Designing a minibinder against a Spirosoma DUF4296 protein

The surface covered by the binder was an almost entirely helical face of a DUF4296 domain-containing protein from Spirosoma, where aliphatic and aromatic side chains lay among charged ones. A 68-residue minibinder met it with two helices and their connecting loop. All structures and binding effects described here were predicted by computation, and none was measured.

The target sequence, possibly one domain of the protein, was: MLLSGWLVAACTAPENKPPEHLLTQDQMASILIDVHLAEAKISRINLHSTDSANIVYKHLEGAIFKKNGVDTATYRKSYIFYSSHPADMEAIYKRVTEELKKKVDAHSPKTS

The binder began as: MSKLTAKERRKERMEDMKEIQKSFMQEIKDIKDKLPDGDPDADELRLALKSLQKHLMKFFNRVLKDLQ

Modelled complex:
């Protein structure tokens, strides 16, 4: 039985169908926070070589996925889904912004 | 109703997305402006917020292009 053949006939309206293992908005936000922090770490190192920057980023990326209990395929499918659903992606980025704001506030309470 | 109504709703969504983009960029700028100069940990947070702005810009530009 080709299950996708059945769903195609019923799926004339399924532009909203999520992947089977869709990460929650909270899980996406947690991963994206770590991604932005990793990119910041790489930028601060001021590496001369793109190859060196890629090696460091791949190491950090592996730790990010391990920390969040997620494989690359699951993250990628979830990211693609949310990217085609702007309201959900907006909510995810709002959460990322709020969490980074908390880190800023905790870091600089005496200067703010 | 008419197809002009659907076209008007698409234009309203595009204008809403531009407003949301502007709001995000200003909020992130205000957060970055709280950080002190010359502190390595503050510099890292500033760069993380800059990365967030870059990714949000790409996201909103993609959404706006799809609405045109």
């Amino acid at each position: 039985m080709l299950l996708s053949g059945w769903l195609v006939a019923a799926c004339t309206a399924p532009e909203n169908k999520p992947p089977e293992h869709l990460l929650t908005q909270d899980q996406m936000a947690s991963i994206l926070i770590d991604v932005h922090l990793a990119e910041a770490k790489i930028s601060r190192i001021n590496l001369h070589s793109t190859d060196s920057a890629n090696i460091v980023y791949k190491h950090l990326e592996g730790a990010i996925f391990k920390k969040n209990g997620v494989d690359t395929a699951t993250y990628r499918k979830s990211y693609i889904f949310y990217s085609s659903h702007p309201a959900d992606m907006e909510a995810i980025y709002k959460r990322v912004t709020e969490e980074l704001k908390k880190k800023v506030d905790a870091h600089s309470p005496k200067t703010s | 109703m008419s197809k002009l109504t659907a076209k008007e709703r698409r234009k309203e969504r595009m204008e809403d997305m531009k407003e949301i983009q502007k709001s995000f960029m200003q909020e992130i700028k205000d957060i970055k402006d709280k950080l002190p100069d010359g502190d390595p940990d503050a510099d890292e947070l500033r760069l993380a917020l800059k990365s967030l702005q870059k990714h949000l810009m790409k996201f909103f530009n993609r959404v706006l292009k799809d609405l045109q």

A script made each mutant from the best design so far, called the baseline, and the two were then compared. The starting design was the initial baseline.

We began with K34M, in the binder's first helix, where the lysine formed a salt bridge with target Asp105 while lying near the like charge of Lys101. This substitution likely made the binder far looser than the baseline. Methionine packed against target Val104 but could not keep the salt bridge, suggesting that the attraction to Asp105 outweighed any repulsion from Lys101.

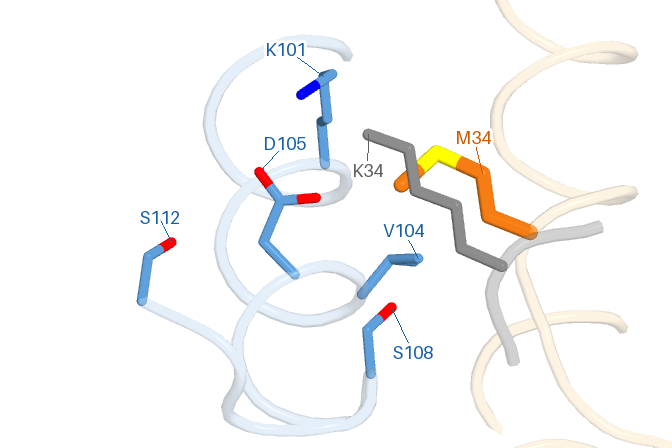
K34M near target Lys101, Val104 and Asp105, with the old side chain in gray, the new one in orange and target residues in blue. Only one of the repeated predictions is pictured each time, with dashes for its possible hydrogen bonds; only those that persist from model to model count as bonds in the text.

In P36Q+A48I, the loop proline had only grazed target Ser108, while the alanine, in the second helix, rested on target His36 and Leu37. The predicted interaction lost much of its strength against the baseline. Gln36 found no stable partner, and Ile48 touched target Leu37 and Leu100 but not His36. A branched side chain may have been too bulky here, although losing the proline could also have mattered.

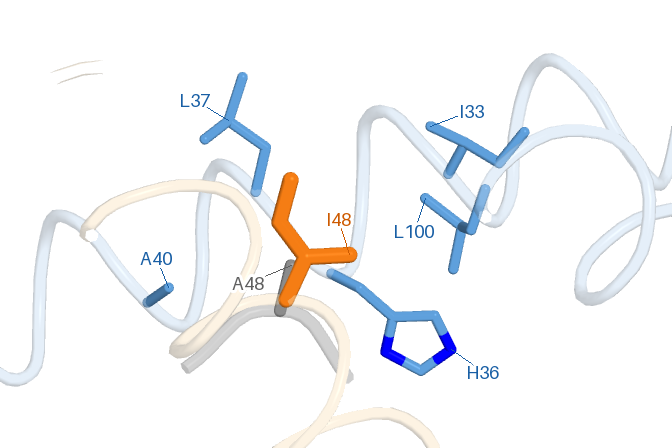
A48I with target His36, Leu37, Ala40 and Leu100.

P36K+A48K put lysines in place of that same proline by target Ser108 and alanine against His36 and Leu37. Modeling suggested that the binder lost a great deal of affinity. No reliable bound arrangement emerged, so there were no contacts to interpret. A long, charged side chain plausibly fitted the alanine's space poorly, but again the loop had changed too.

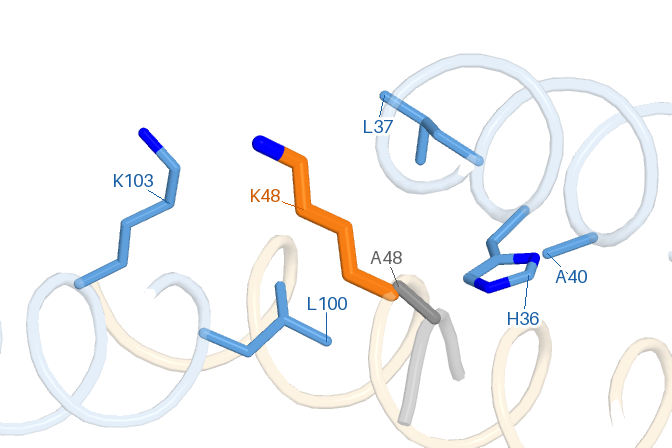
A48K with target His36, Leu37, Leu100 and Lys103.

L45E replaced a second-helix leucine that lay against target Lys103, Val104 and His107. Our model suggested that this severely hindered recognition of the target, and the mutant could not be placed with confidence. The leucine probably supplied nonpolar packing, whereas a carboxylate would be costly to shield from water, even beside a lysine.

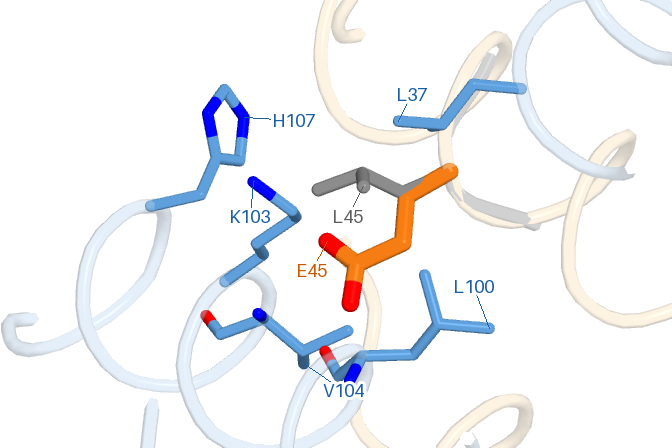
L45E, laid onto the earlier design's pose, with target Lys103, Val104 and His107.

Next door, E44Q altered a glutamate that leaned on target Lys41 and formed a salt bridge with it. In silico, affinity was on par with the baseline. Glutamine hydrogen-bonded to the backbone of target Leu37 instead. Either the new bond compensated, or the salt bridge had been worth little.

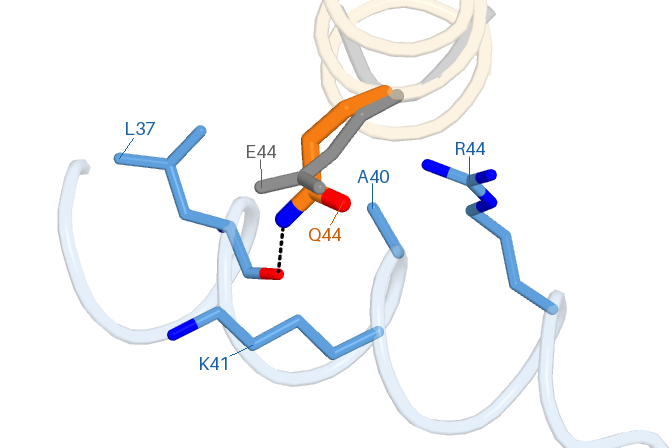
E44Q with target Leu37, Ala40, Lys41 and Arg44.

I31L concerned a first-helix isoleucine lying on target Lys101 and Val104. As modeled, it appeared to leave binding unaffected. Leucine kept the same partners, so this spot seemed to accept either shape of aliphatic side chain.

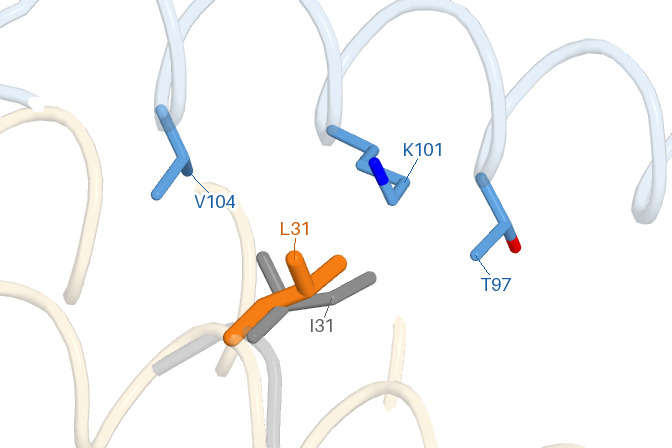
I31L with target Thr97, Lys101 and Val104.

One helical turn earlier, E27Y replaced a glutamate that touched target Thr97. It likely made the binder neither tighter nor looser. Tyrosine kept Thr97 and reached target Glu98, with both packing and a hydrogen bond. Meanwhile, binder Phe24 picked up Thr97, but it and Ile20 left target Glu90, so gains and losses may have canceled.

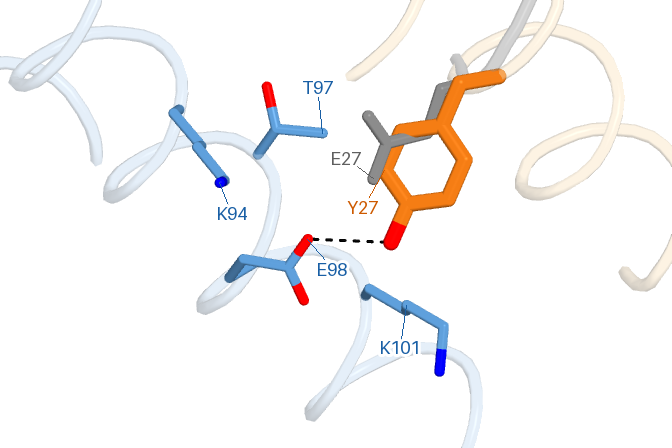
E27Y with target Lys94, Thr97, Glu98 and Lys101.

E44D shortened the glutamate paired with target Lys41. The computed interaction lost strength against the baseline. Aspartate packed and formed a salt bridge with target Arg44 instead, so charge pairing alone was apparently insufficient. Compared with glutamate or glutamine, it offered less nonpolar chain and less reach.

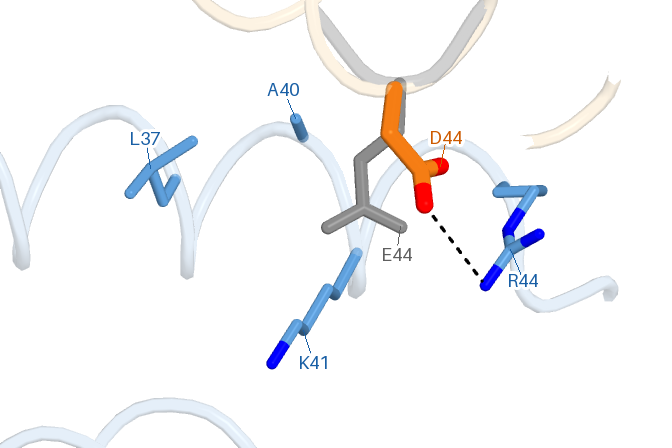
E44D with target Ala40, Lys41 and Arg44.

E44L exchanged that same glutamate, the partner of target Lys41, for leucine. Modeling suggested that the binder gained affinity, and this mutant became the baseline. Leucine packed against target Ala40, Lys41 and Arg44. Lysine and arginine have hydrocarbon stems beneath their charged tips, and covering these along with the alanine seemed to be worth more than a salt bridge.

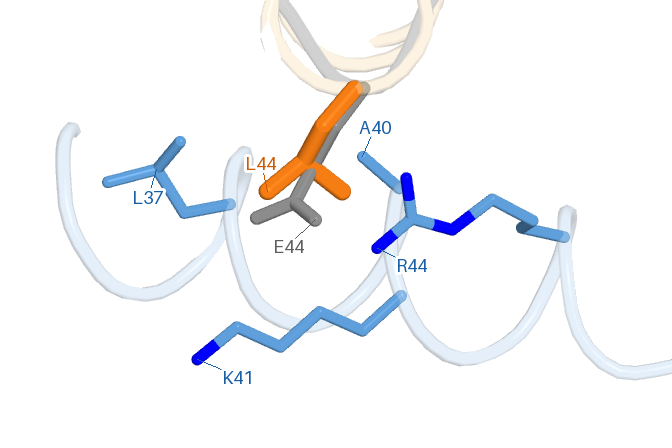
E44L with target Leu37, Ala40, Lys41 and Arg44.

With Leu44 carried forward, K34R revisited the lysine that bridged to target Asp105, lay near Lys101 and now also touched Val104. Our model suggested no real effect on recognition, and the baseline stood. Arginine gave up Val104 but preserved the salt bridge. Set beside the methionine result, this pointed to positive charge as the useful feature.

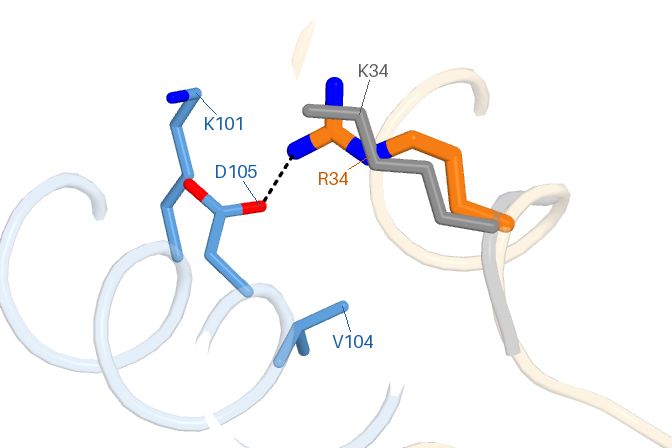
K34R with target Lys101, Val104 and Asp105.

I31D+L44H changed the isoleucine on target Lys101 and Val104 together with the leucine on Ala40, Lys41 and Arg44. In silico, affinity declined sharply. Asp31 kept its neighbors but brought a negative charge near target Asp105. His44 packed on target Leu37, Ala40 and Lys41 and hydrogen-bonded to the Leu37 backbone, while binder Pro40 lost its backbone hydrogen bond to target Arg44. Charge repulsion and poorer nonpolar packing could both have contributed.

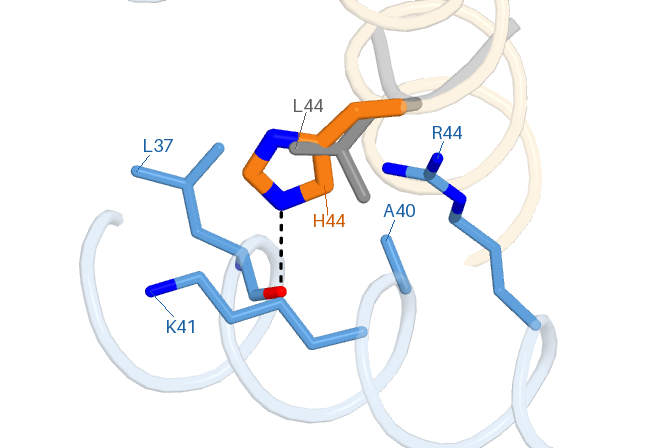
L44H with target Leu37, Ala40, Lys41 and Arg44.

K34L+R62G replaced the lysine by target Lys101, Val104 and Asp105, and a second-helix arginine resting on target Ser83. The modeled pair appeared to impair binding. Leu34 retained only Val104, Gly62 had no lasting contact, and binder Phe59 traded target Tyr93 for Ser83. The missing salt bridge echoed K34M, but glycine also tends to destabilize helices, so the cause could not be isolated.

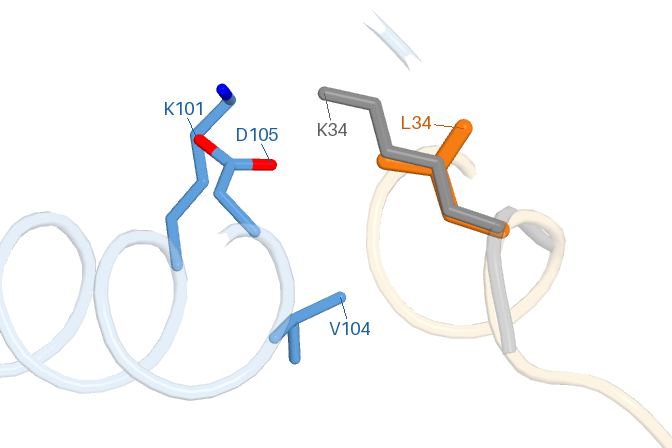
K34L with target Lys101, Val104 and Asp105.

L49Y enlarged a second-helix leucine that sat against target Leu100. It likely made the binder much looser than the baseline. Tyrosine packed on target Leu100 and Val104 and hydrogen-bonded to the backbone at Thr97 and Lys101. However, binder Glu27 lost Thr97, and Lys34 lost both Val104 and its salt bridge to Asp105. The ring seemed to win its own contacts by crowding the first helix away.

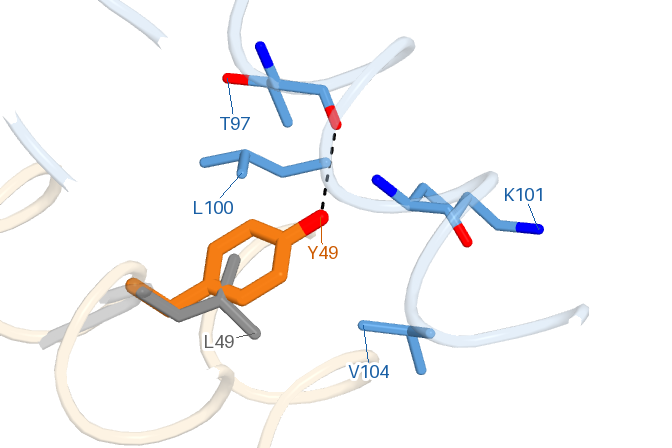
L49Y with target Thr97, Leu100, Lys101 and Val104.

P36E+R62E put glutamates in place of the loop proline, which in this baseline touched target His107, and the arginine on target Ser83. The predicted interaction was weaker than the baseline's. Glu36 lay against target Pro109, and Glu62 found no regular partner. A more flexible loop or the lost Ser83 contact might have been responsible, but neither substitution was tested alone.

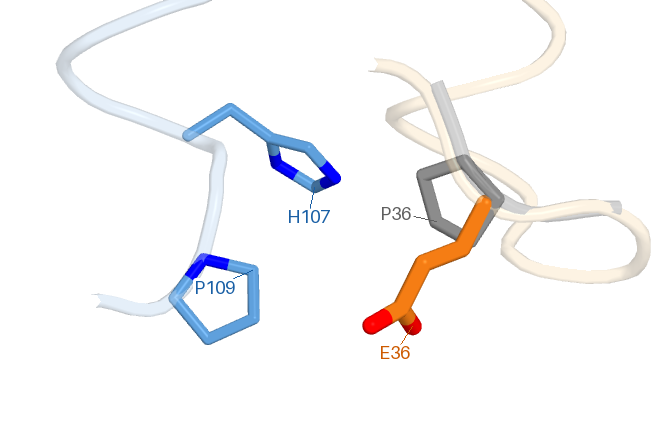
P36E with target His107 and Pro109.

In the first helix, F24E+E27I replaced the phenylalanine on target Tyr93 and Lys94 and the glutamate on Thr97. Modeling suggested that the binder lost affinity. Glu24 gave up the ring's packing and sat near the like charge of target Glu90, while Ile27 scarcely reached Thr97. Position 24 was the likelier cause, since position 27 had tolerated tyrosine, though this pair could not settle the question.

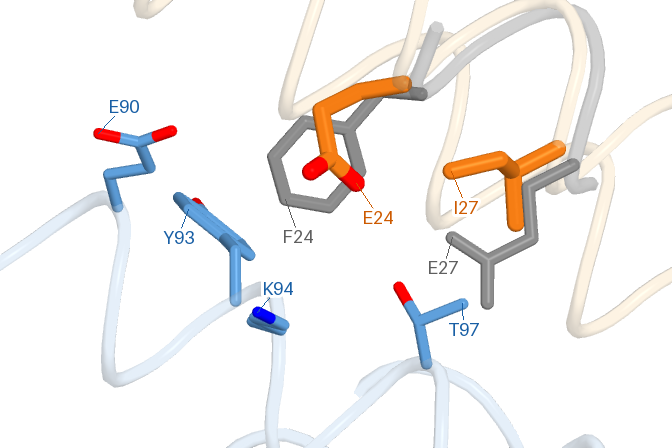
F24E+E27I with target Glu90, Tyr93, Lys94 and Thr97.

A42V added bulk early in the second helix, where the alanine touched target His107. Our model suggested that this greatly hindered recognition. Valine still touched His107, but the hydrogen bonds from binder Asp39 to His107 and from the Pro40 backbone to target Arg44 both disappeared. Even a slightly larger side chain apparently disturbed the seating of the loop and the start of the helix.

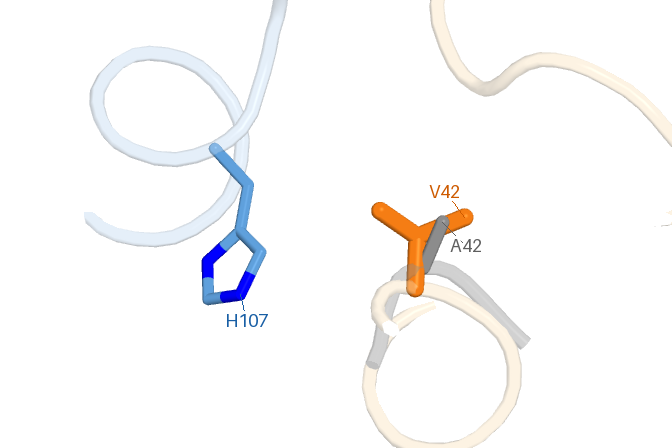
A42V with target His107.

L52Q+H55T changed the middle of the second helix. The leucine had packed on target His36, Tyr93, Val96 and Thr97, and the histidine had rested on His36 while hydrogen-bonding to target Glu39. In silico, affinity improved, and this mutant became the baseline. Gln52 kept His36 and Tyr93, let go of Val96 and hydrogen-bonded to Thr97. Thr55 retained only His36, and binder Phe59 shifted from target Tyr93 to Ser83. An amide may have suited these partly polar surroundings, or the smaller threonine may have eased the fit; the benefit could be assigned only to the pair.

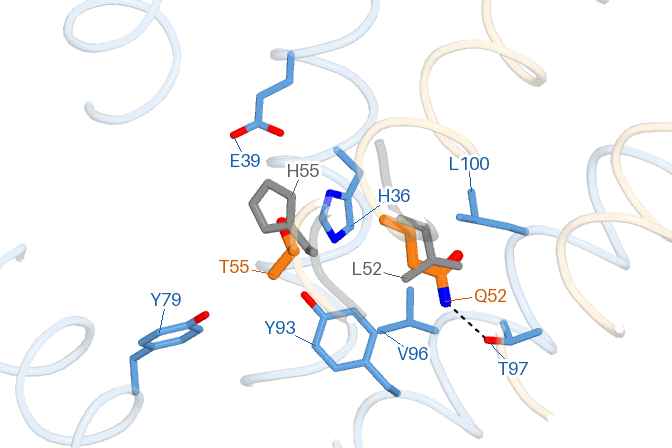
L52Q+H55T with target His36, Glu39, Tyr93, Val96 and Thr97.

On that background, F24Y added a hydroxyl to the ring lying on target Glu90, Tyr93 and Lys94. The modeled substitution appeared to impair binding. Tyrosine packed on Glu90 and hydrogen-bonded to its backbone, but left Tyr93 and Lys94. Glutamate at this position had lost the same partners, suggesting that their packing was hard to replace.

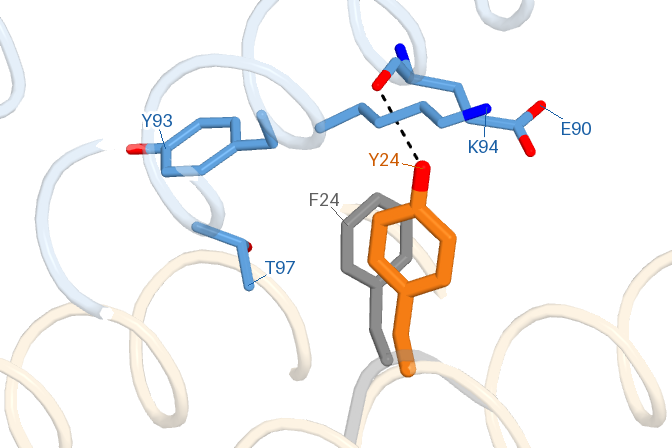
F24Y with target Glu90, Tyr93, Lys94 and Thr97.

D39E lengthened the loop aspartate that hydrogen-bonded to target His107. It likely left the binder about as tight as the baseline, which was retained. Glutamate made the same bond, so either length of acidic side chain seemed adequate.

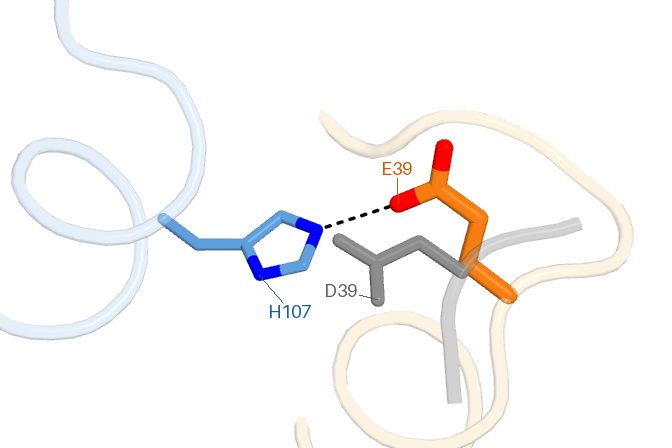
D39E with target His107.

The best design overall therefore carried E44L+L52Q+H55T. It was predicted to bind far better than the starting design, with a confidently modeled interface.

Its sequence was: MSKLTAKERRKERMEDMKEIQKSFMQEIKDIKDKLPDGDPDADLLRLALKSQQKTLMKFFNRVLKDLQ

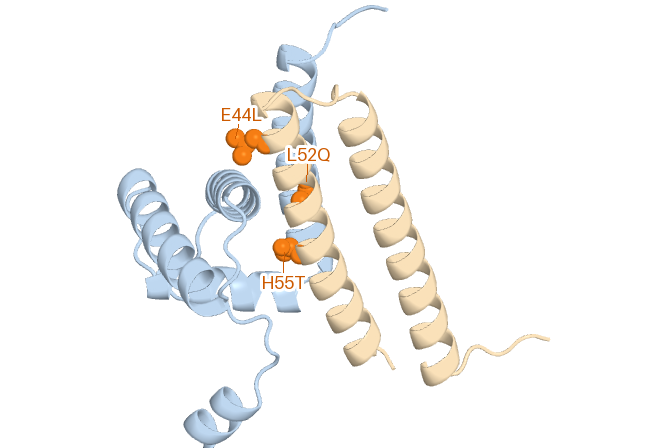
The final complex, with the target in pale blue, the binder in pale orange and side chains that differ from the start as orange spheres.

What, then, did this target want? The predictions favored a second helix with well-fitted nonpolar side chains: Leu44 over target Ala40 and Lys41, Leu45 on Lys103 and Val104, and Leu49 on Leu100. They favored a small alanine at binder position 42, against target His107, and probably at 48, against His36 and Leu37, although 48 was only changed along with the loop proline. Farther along, they preferred Gln52 and Thr55 together, with the glutamine hydrogen-bonding to target Thr97. Binder Leu47, Ser51, Leu56, Phe59 and Val63 also lined the interface but were never varied.

In the first helix, the predictions favored phenylalanine at 24 for target Tyr93 and Lys94, isoleucine or leucine at 31 for Lys101 and Val104, and lysine or arginine at 34 for Asp105. Binder position 27 accepted glutamate or tyrosine, and either acid served at 39 to meet target His107.

They argued against extra bulk at binder positions 42 and 49, an acid at 45, aspartate at 44, tyrosine at 24 and loss of the positive charge at 34. Less certainly, because those substitutions came in pairs, they disfavored acids at 24 and 31 and replacing Pro36 or Arg62. Throughout, a new hydrogen bond was no guarantee of better predicted binding, especially when it cost existing packing or displaced neighboring contacts.